Our starting design is a 115-residue nanobody that sits against two helices and an adjoining loop of its target, an ArsR family transcriptional regulator from the Terrabacteria group.

The target: MTAQLELVETFAALGDPVRQLIVERLAEGDATVNELAALFPISLQAVSRHIKVLEAAGVVSRSRVAQSRPVHLEAASLIRTADWLEAHRLRLESRYERLDAVLEELKES

The starting nanobody: QLQLVESGGGLVQAGGSMRLSCAASRNIGRDSRGWHRQAPGKQRELVAKILRRLTGYADSVKGRFTISRDNTKNTVYLQMNSLKVEDTAVYYCAAHIFSTGAEYWGQGTQVTVSS

Every structure and binding effect here is a model's prediction, and none is an experimental finding. Numbering runs sequentially along each chain and follows no antibody scheme.

In the binder's CDR1, Arg30 forms a salt bridge with target Glu24, and Ser32 hydrogen-bonds to the backbone of target Leu39. In CDR2, Lys49 bonds to the backbone of target Ala38, Arg52 makes a second bridge to Glu24, and Leu51 and Leu54 cover the target's hydrophobic Val18, Leu21, Phe40 and Pro41. In CDR3, Phe98 lies against target Leu21, Glu24 and Arg25, and Ser99 meets target Glu28.

## Round 1: R53L+H96I

Assume R53L+H96I is introduced. Is binding predicted to drop? No, it is predicted to rise, and both substitutions carry forward.

Binder His96 only grazes target Ala38 and Leu39, whereas isoleucine settles against both nonpolar side chains. Binder Leu51 and Leu54 gain contact with target Leu39 and Phe40 respectively, though binder Phe98 leaves target Leu21. Position 53 makes no lasting contact either way, but we cannot divide the credit between the two changes.

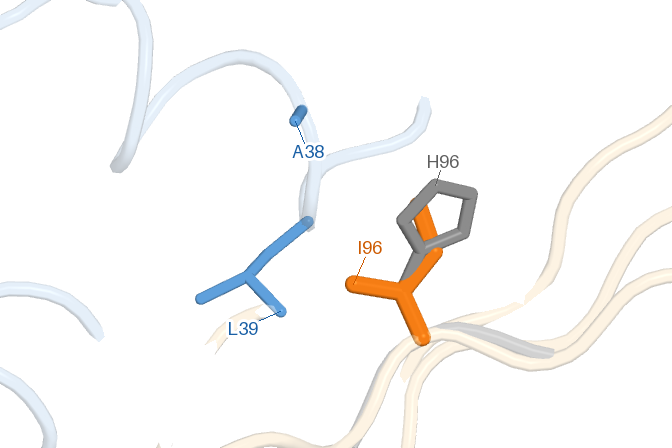
H96I beside target Ala38 and Leu39, with the old side chain gray, the new one orange and target residues blue. Only one of the repeated predictions is pictured each time, with dashes for its possible hydrogen bonds; the text goes by what most predictions agree on, which may be fewer bonds.

## Round 2: S99D

What is your verdict on S99D: a help, a hindrance, or neither? Neither, really, in the prediction, so serine stays.

Both side chains rest against target Glu28. Aspartate brings a like charge close to it, while binder Phe98 regains target Leu21, and these effects may offset each other.

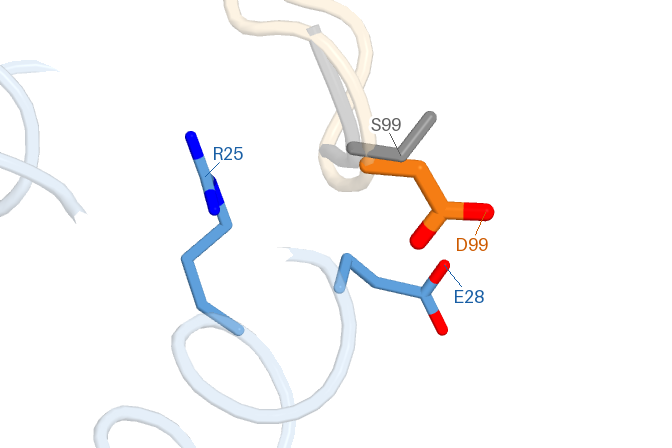
S99D with target Arg25 and Glu28.

## Round 3: L54V

With L54V, does the binder become less sticky? Yes, it is predicted to be far less sticky.

Binder Leu54 touches target Val18, Leu21, Phe40 and Pro41. With valine, no reliable binding arrangement emerges. Valine is also hydrophobic, but is probably too short to span this patch.

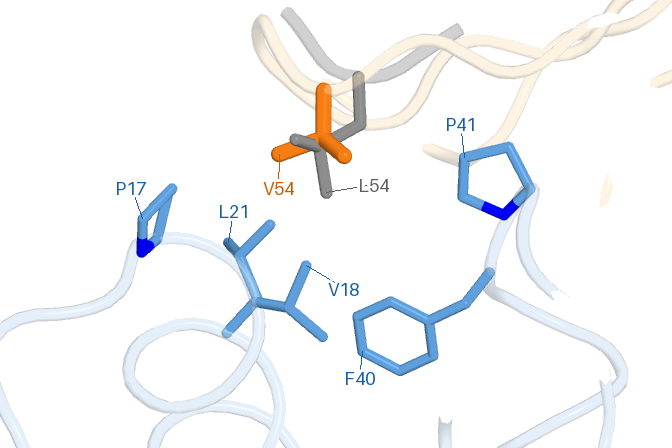
L54V with target Pro17, Val18, Leu21, Phe40 and Pro41.

## Round 4: R52D

Suppose we make R52D. Is binding expected to drop? Yes, and steeply.

Binder Arg52 lies along target Leu21 and pairs with target Glu24. The variant cannot be placed with confidence, plausibly because aspartate turns that attraction into repulsion.

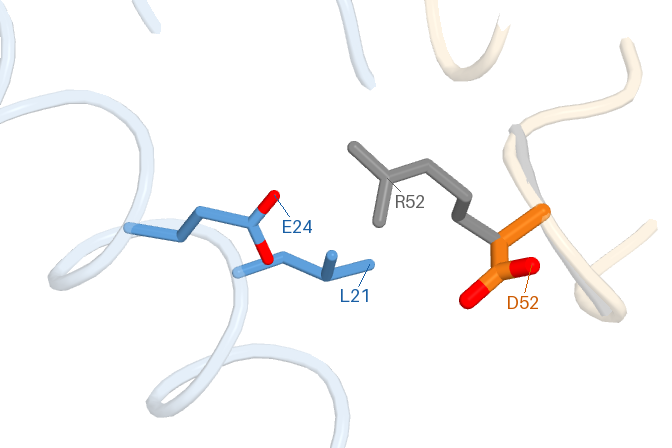
R52D, laid onto the earlier design's pose, with target Leu21 and Glu24.

## Round 5: G29S

Would you call G29S a help, a hindrance, or neither? A predicted help, and it joins the best design so far.

Neither residue holds a steady contact with the target, though binder Phe98 returns to target Leu21. Serine may restrain CDR1 more than flexible glycine does, but the contacts offer no direct explanation.

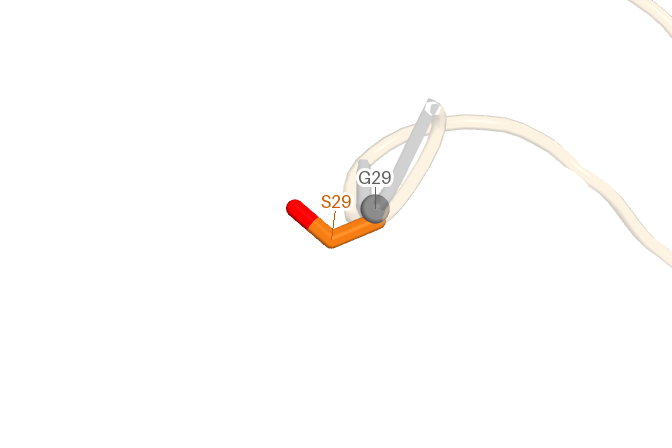
G29S, with no target residue close enough to be drawn.

## Round 6: S32M

Does S32M loosen the binder's hold? Yes, the modelled hold is weaker.

Methionine still touches target Leu39 but gives up serine's hydrogen bond to its backbone. Binder Leu51 loses Leu39, and binder Lys49 trades packing against target Phe40 for a bond to its backbone. The longer side chain seems to disturb its neighbours.

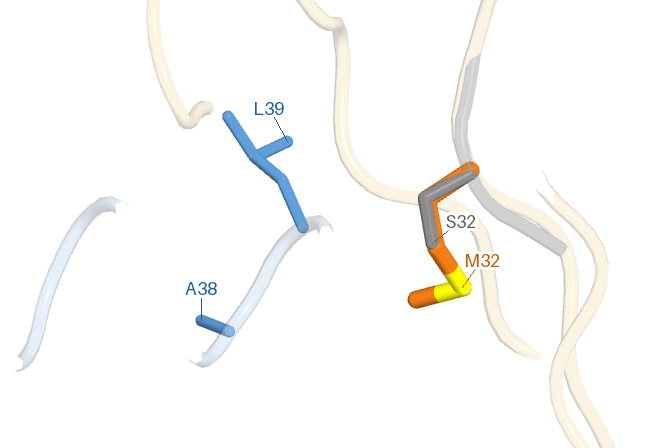
S32M with target Ala38 and Leu39.

## Round 7: T55I

Imagine introducing T55I. Does predicted binding fall? No, it rises, and we keep the substitution.

Threonine and isoleucine both merely brush target Pro41, so the contacts leave this gain unexplained.

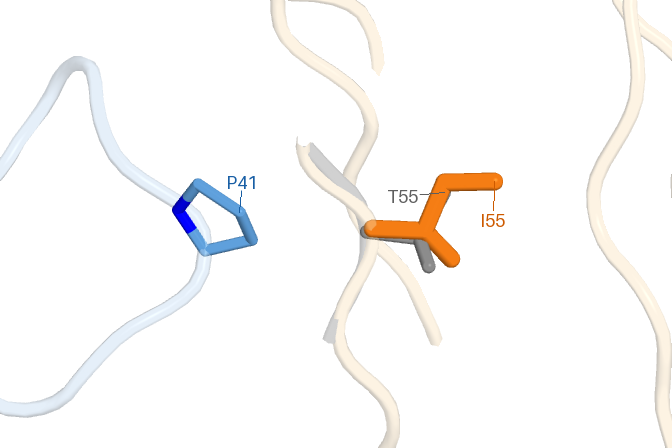
T55I with target Pro41.

## Round 8: L51W+S99D

How do you judge L51W+S99D: helpful, harmful, or neutral? Very harmful to predicted binding.

Tryptophan keeps leucine's contacts with target Leu21, Leu39 and Phe40, but binder Phe98 loses the first two and binder Lys49 the third. Binder Asp99 bonds through its backbone to target Arg25 and sits near the like charge of Glu28. Since S99D alone is about neutral in an earlier design, crowding by tryptophan is the likelier cause.

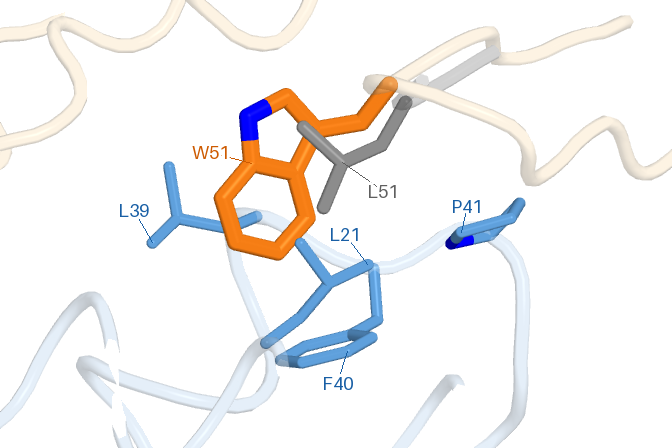
L51W with target Leu21, Leu39, Phe40 and Pro41.

## Round 9: R30P

Is the R30P variant less sticky toward the target? Yes, much less, as computed.

Proline cannot replace the salt bridge from binder Arg30 to target Glu24, and no trustworthy pose is found. Its ring may also bend CDR1 unfavorably.

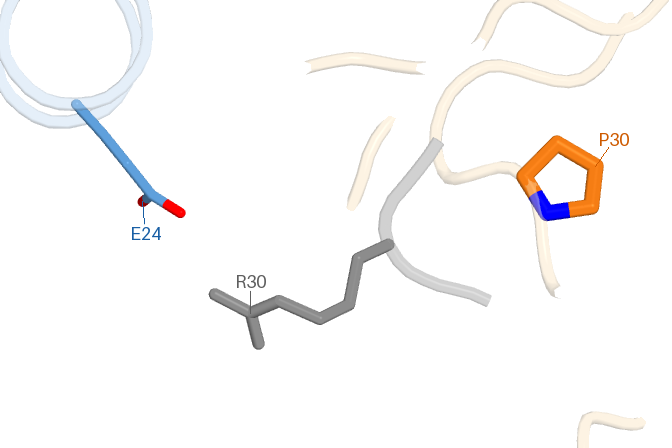
R30P, laid onto the earlier design's pose, with target Glu24.

## Round 10: G56W

Assume G56W goes in. Is binding predicted to weaken? Yes, greatly.

Binder Gly56 scarcely reaches target Pro41. Tryptophan presses against it, but binder Lys49 comes off target Phe40. The new contact may come at the price of crowding, or of a backbone shape that suits glycine.

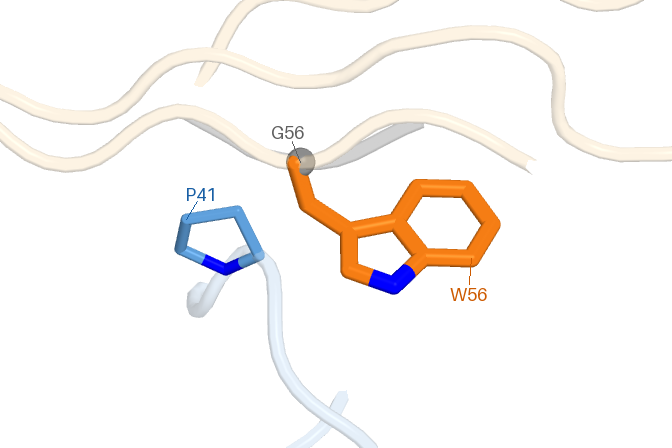
G56W with target Pro41.

## Round 11: L54W

Your verdict on L54W: help, hindrance, or neither? A large predicted hindrance.

Binder Leu54 by now touches target Pro17 as well as its earlier partners, and with tryptophan the complex has no dependable pose. Taken with valine, this suggests that the patch selects for fit as well as hydrophobicity.

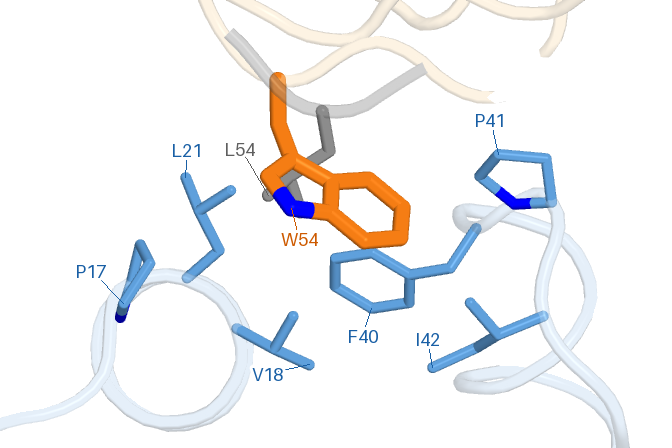
L54W with target Pro17, Val18, Leu21, Phe40, Pro41 and Ile42.

## Round 12: S32I

With S32I, does the binder grip less well? Yes, far less well in the model.

Isoleucine has no hydroxyl to bond with the backbone of target Leu39, and the binder's placement becomes uncertain. Its branched bulk may not fit where serine does.

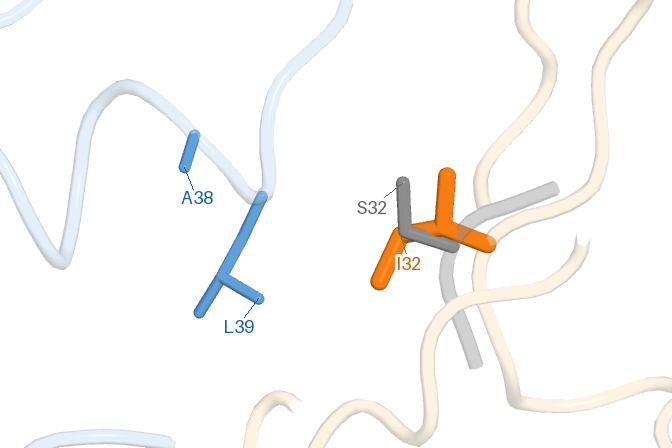
S32I with target Ala38 and Leu39.

## Round 13: S32N

Suppose the substitution is S32N. Is binding expected to fall? Yes, sharply.

Asparagine keeps the hydrogen bond to target Leu39, yet neither it nor binder Leu51 packs against that residue, and binder Lys49 loses target Phe40. The bond alone is apparently not enough.

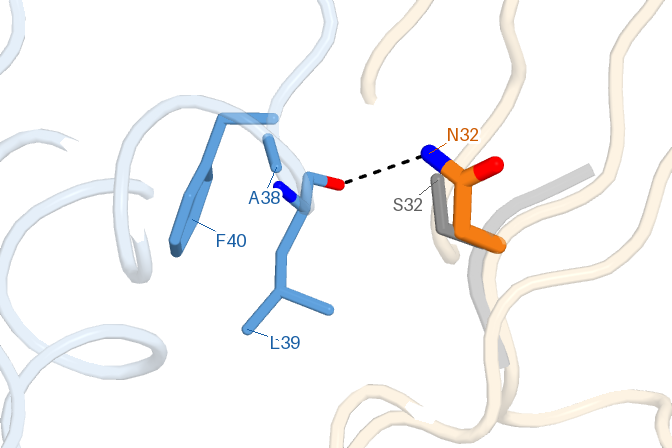
S32N with target Ala38, Leu39 and Phe40.

## Round 14: L51W+L54E

Does L51W+L54E help, hinder, or do neither? It is predicted to hinder severely.

Of leucine's target partners, binder Glu54 retains only Pro41, as we might expect of a charge on a greasy surface. Binder Trp51 keeps its position's contacts, while binder Phe98 again shifts from target Leu21 toward Glu28. Either substitution could be responsible, or both.

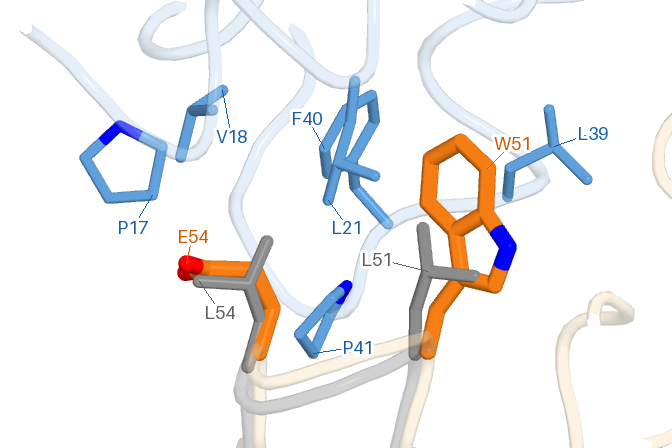
L51W+L54E with target Pro17, Val18, Leu21, Leu39, Phe40 and Pro41.

## Round 15: F98I

Can you tell me whether F98I makes the binder less sticky? It does, by a wide predicted margin.

Binder Phe98 spreads over target Leu21, Glu24, Arg25 and Leu39, with its backbone bonded to Arg25. Isoleucine yields no convincing pose, which suggests that the broad, flat ring matters.

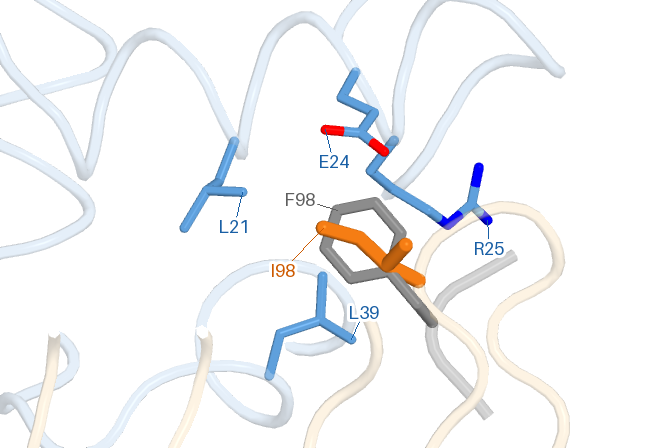
F98I with target Leu21, Glu24, Arg25 and Leu39.

## Round 16: K49W+F98W

Assume we introduce K49W+F98W. Does computed binding drop? Yes, a long way.

Binder Trp49 touches target Pro41 and Ile42 but lacks lysine's bond to Ala38. Binder Trp98 reaches target Phe40 while abandoning Glu24 and Arg25. Binder Ser32 and Leu51 both lose target Leu39. Together, the large rings appear to displace the interface.

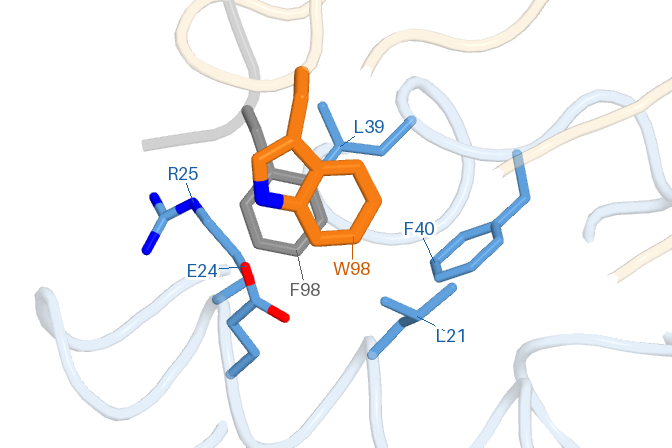
F98W with target Leu21, Glu24, Arg25, Leu39 and Phe40.

## Round 17: S32L

Is S32L a help, a hindrance, or neither? A major hindrance, the model predicts.

Leucine cannot make serine's bond to target Leu39, and no clear pose emerges. Limited room is again a plausible reason.

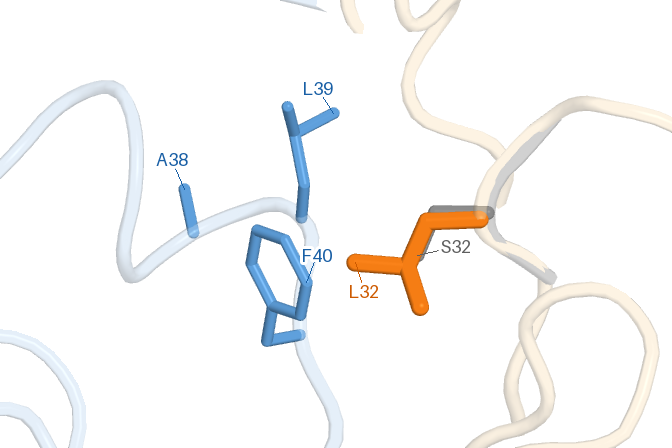
S32L, laid onto the earlier design's pose, with target Ala38, Leu39 and Phe40.

## Round 18: S32V+I55V

With S32V+I55V, is the binder less sticky? No, it is predicted to be about equally sticky, and the best design so far stands.

Binder Val32 touches target Leu39 without the hydrogen bond, and binder Val55 skims target Pro41 as isoleucine does. Binder Lys49, Leu51 and Leu54 lose target Phe40, Leu39 and Leu21 respectively, so the contacts hardly explain the tie. Compactness may matter more than the bond at position 32, though the paired change leaves this open.

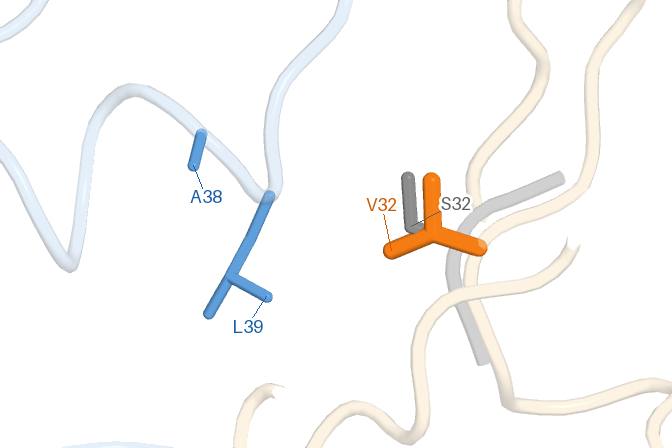
S32V with target Ala38 and Leu39.

## Round 19: L54I+F98Y

Imagine making L54I+F98Y. Is binding predicted to decline? Yes, heavily.

Binder Ile54 keeps all of leucine's partners. Binder Tyr98 adds hydrogen bonds to the backbones of target Leu21 and Arg25, but stops packing against Leu21 and Glu24. The hydroxyl may shift the ring, or isoleucine's branching may fit poorly; this pair cannot tell us which.

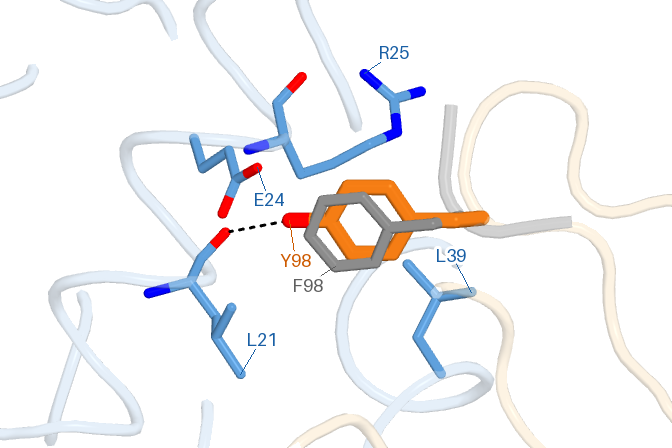
F98Y with target Leu21, Glu24, Arg25 and Leu39.

## What does this target want?

The best design overall carries G29S+R53L+T55I+H96I. It is predicted to bind far better than the start, with a confidently modelled interface.

Its sequence: QLQLVESGGGLVQAGGSMRLSCAASRNISRDSRGWHRQAPGKQRELVAKILRLLIGYADSVKGRFTISRDNTKNTVYLQMNSLKVEDTAVYYCAAIIFSTGAEYWGQGTQVTVSS

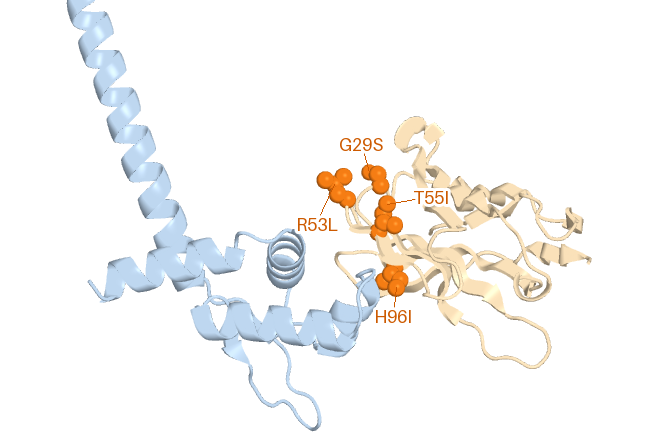
The whole final complex, target pale blue and binder pale orange, with side chains that differ from the start as orange spheres.

The predictions favor a closely fitted hydrophobic core: binder Leu51 and Leu54 over the patch around target Leu21 and Phe40, and binder Phe98 reaching from target Arg25 to Leu39. Binder Ile96, introduced together with Leu53, extends this packing to target Ala38. Binder Ser29 and Ile55 are favored too, for reasons the contacts do not reveal.

Around that core, the predictions favor binder Arg30 and Arg52 facing target Glu24, and a small residue such as serine at binder position 32. Binder Lys49 supplies a bond to the backbone of target Ala38, though it is never changed alone.

They argue against removing either arginine, adding bulk at binder positions 32 and 56, and shortening or enlarging Leu54. Every variant with a new tryptophan or a replacement for Phe98 is predicted to bind far worse, even when it makes new contacts.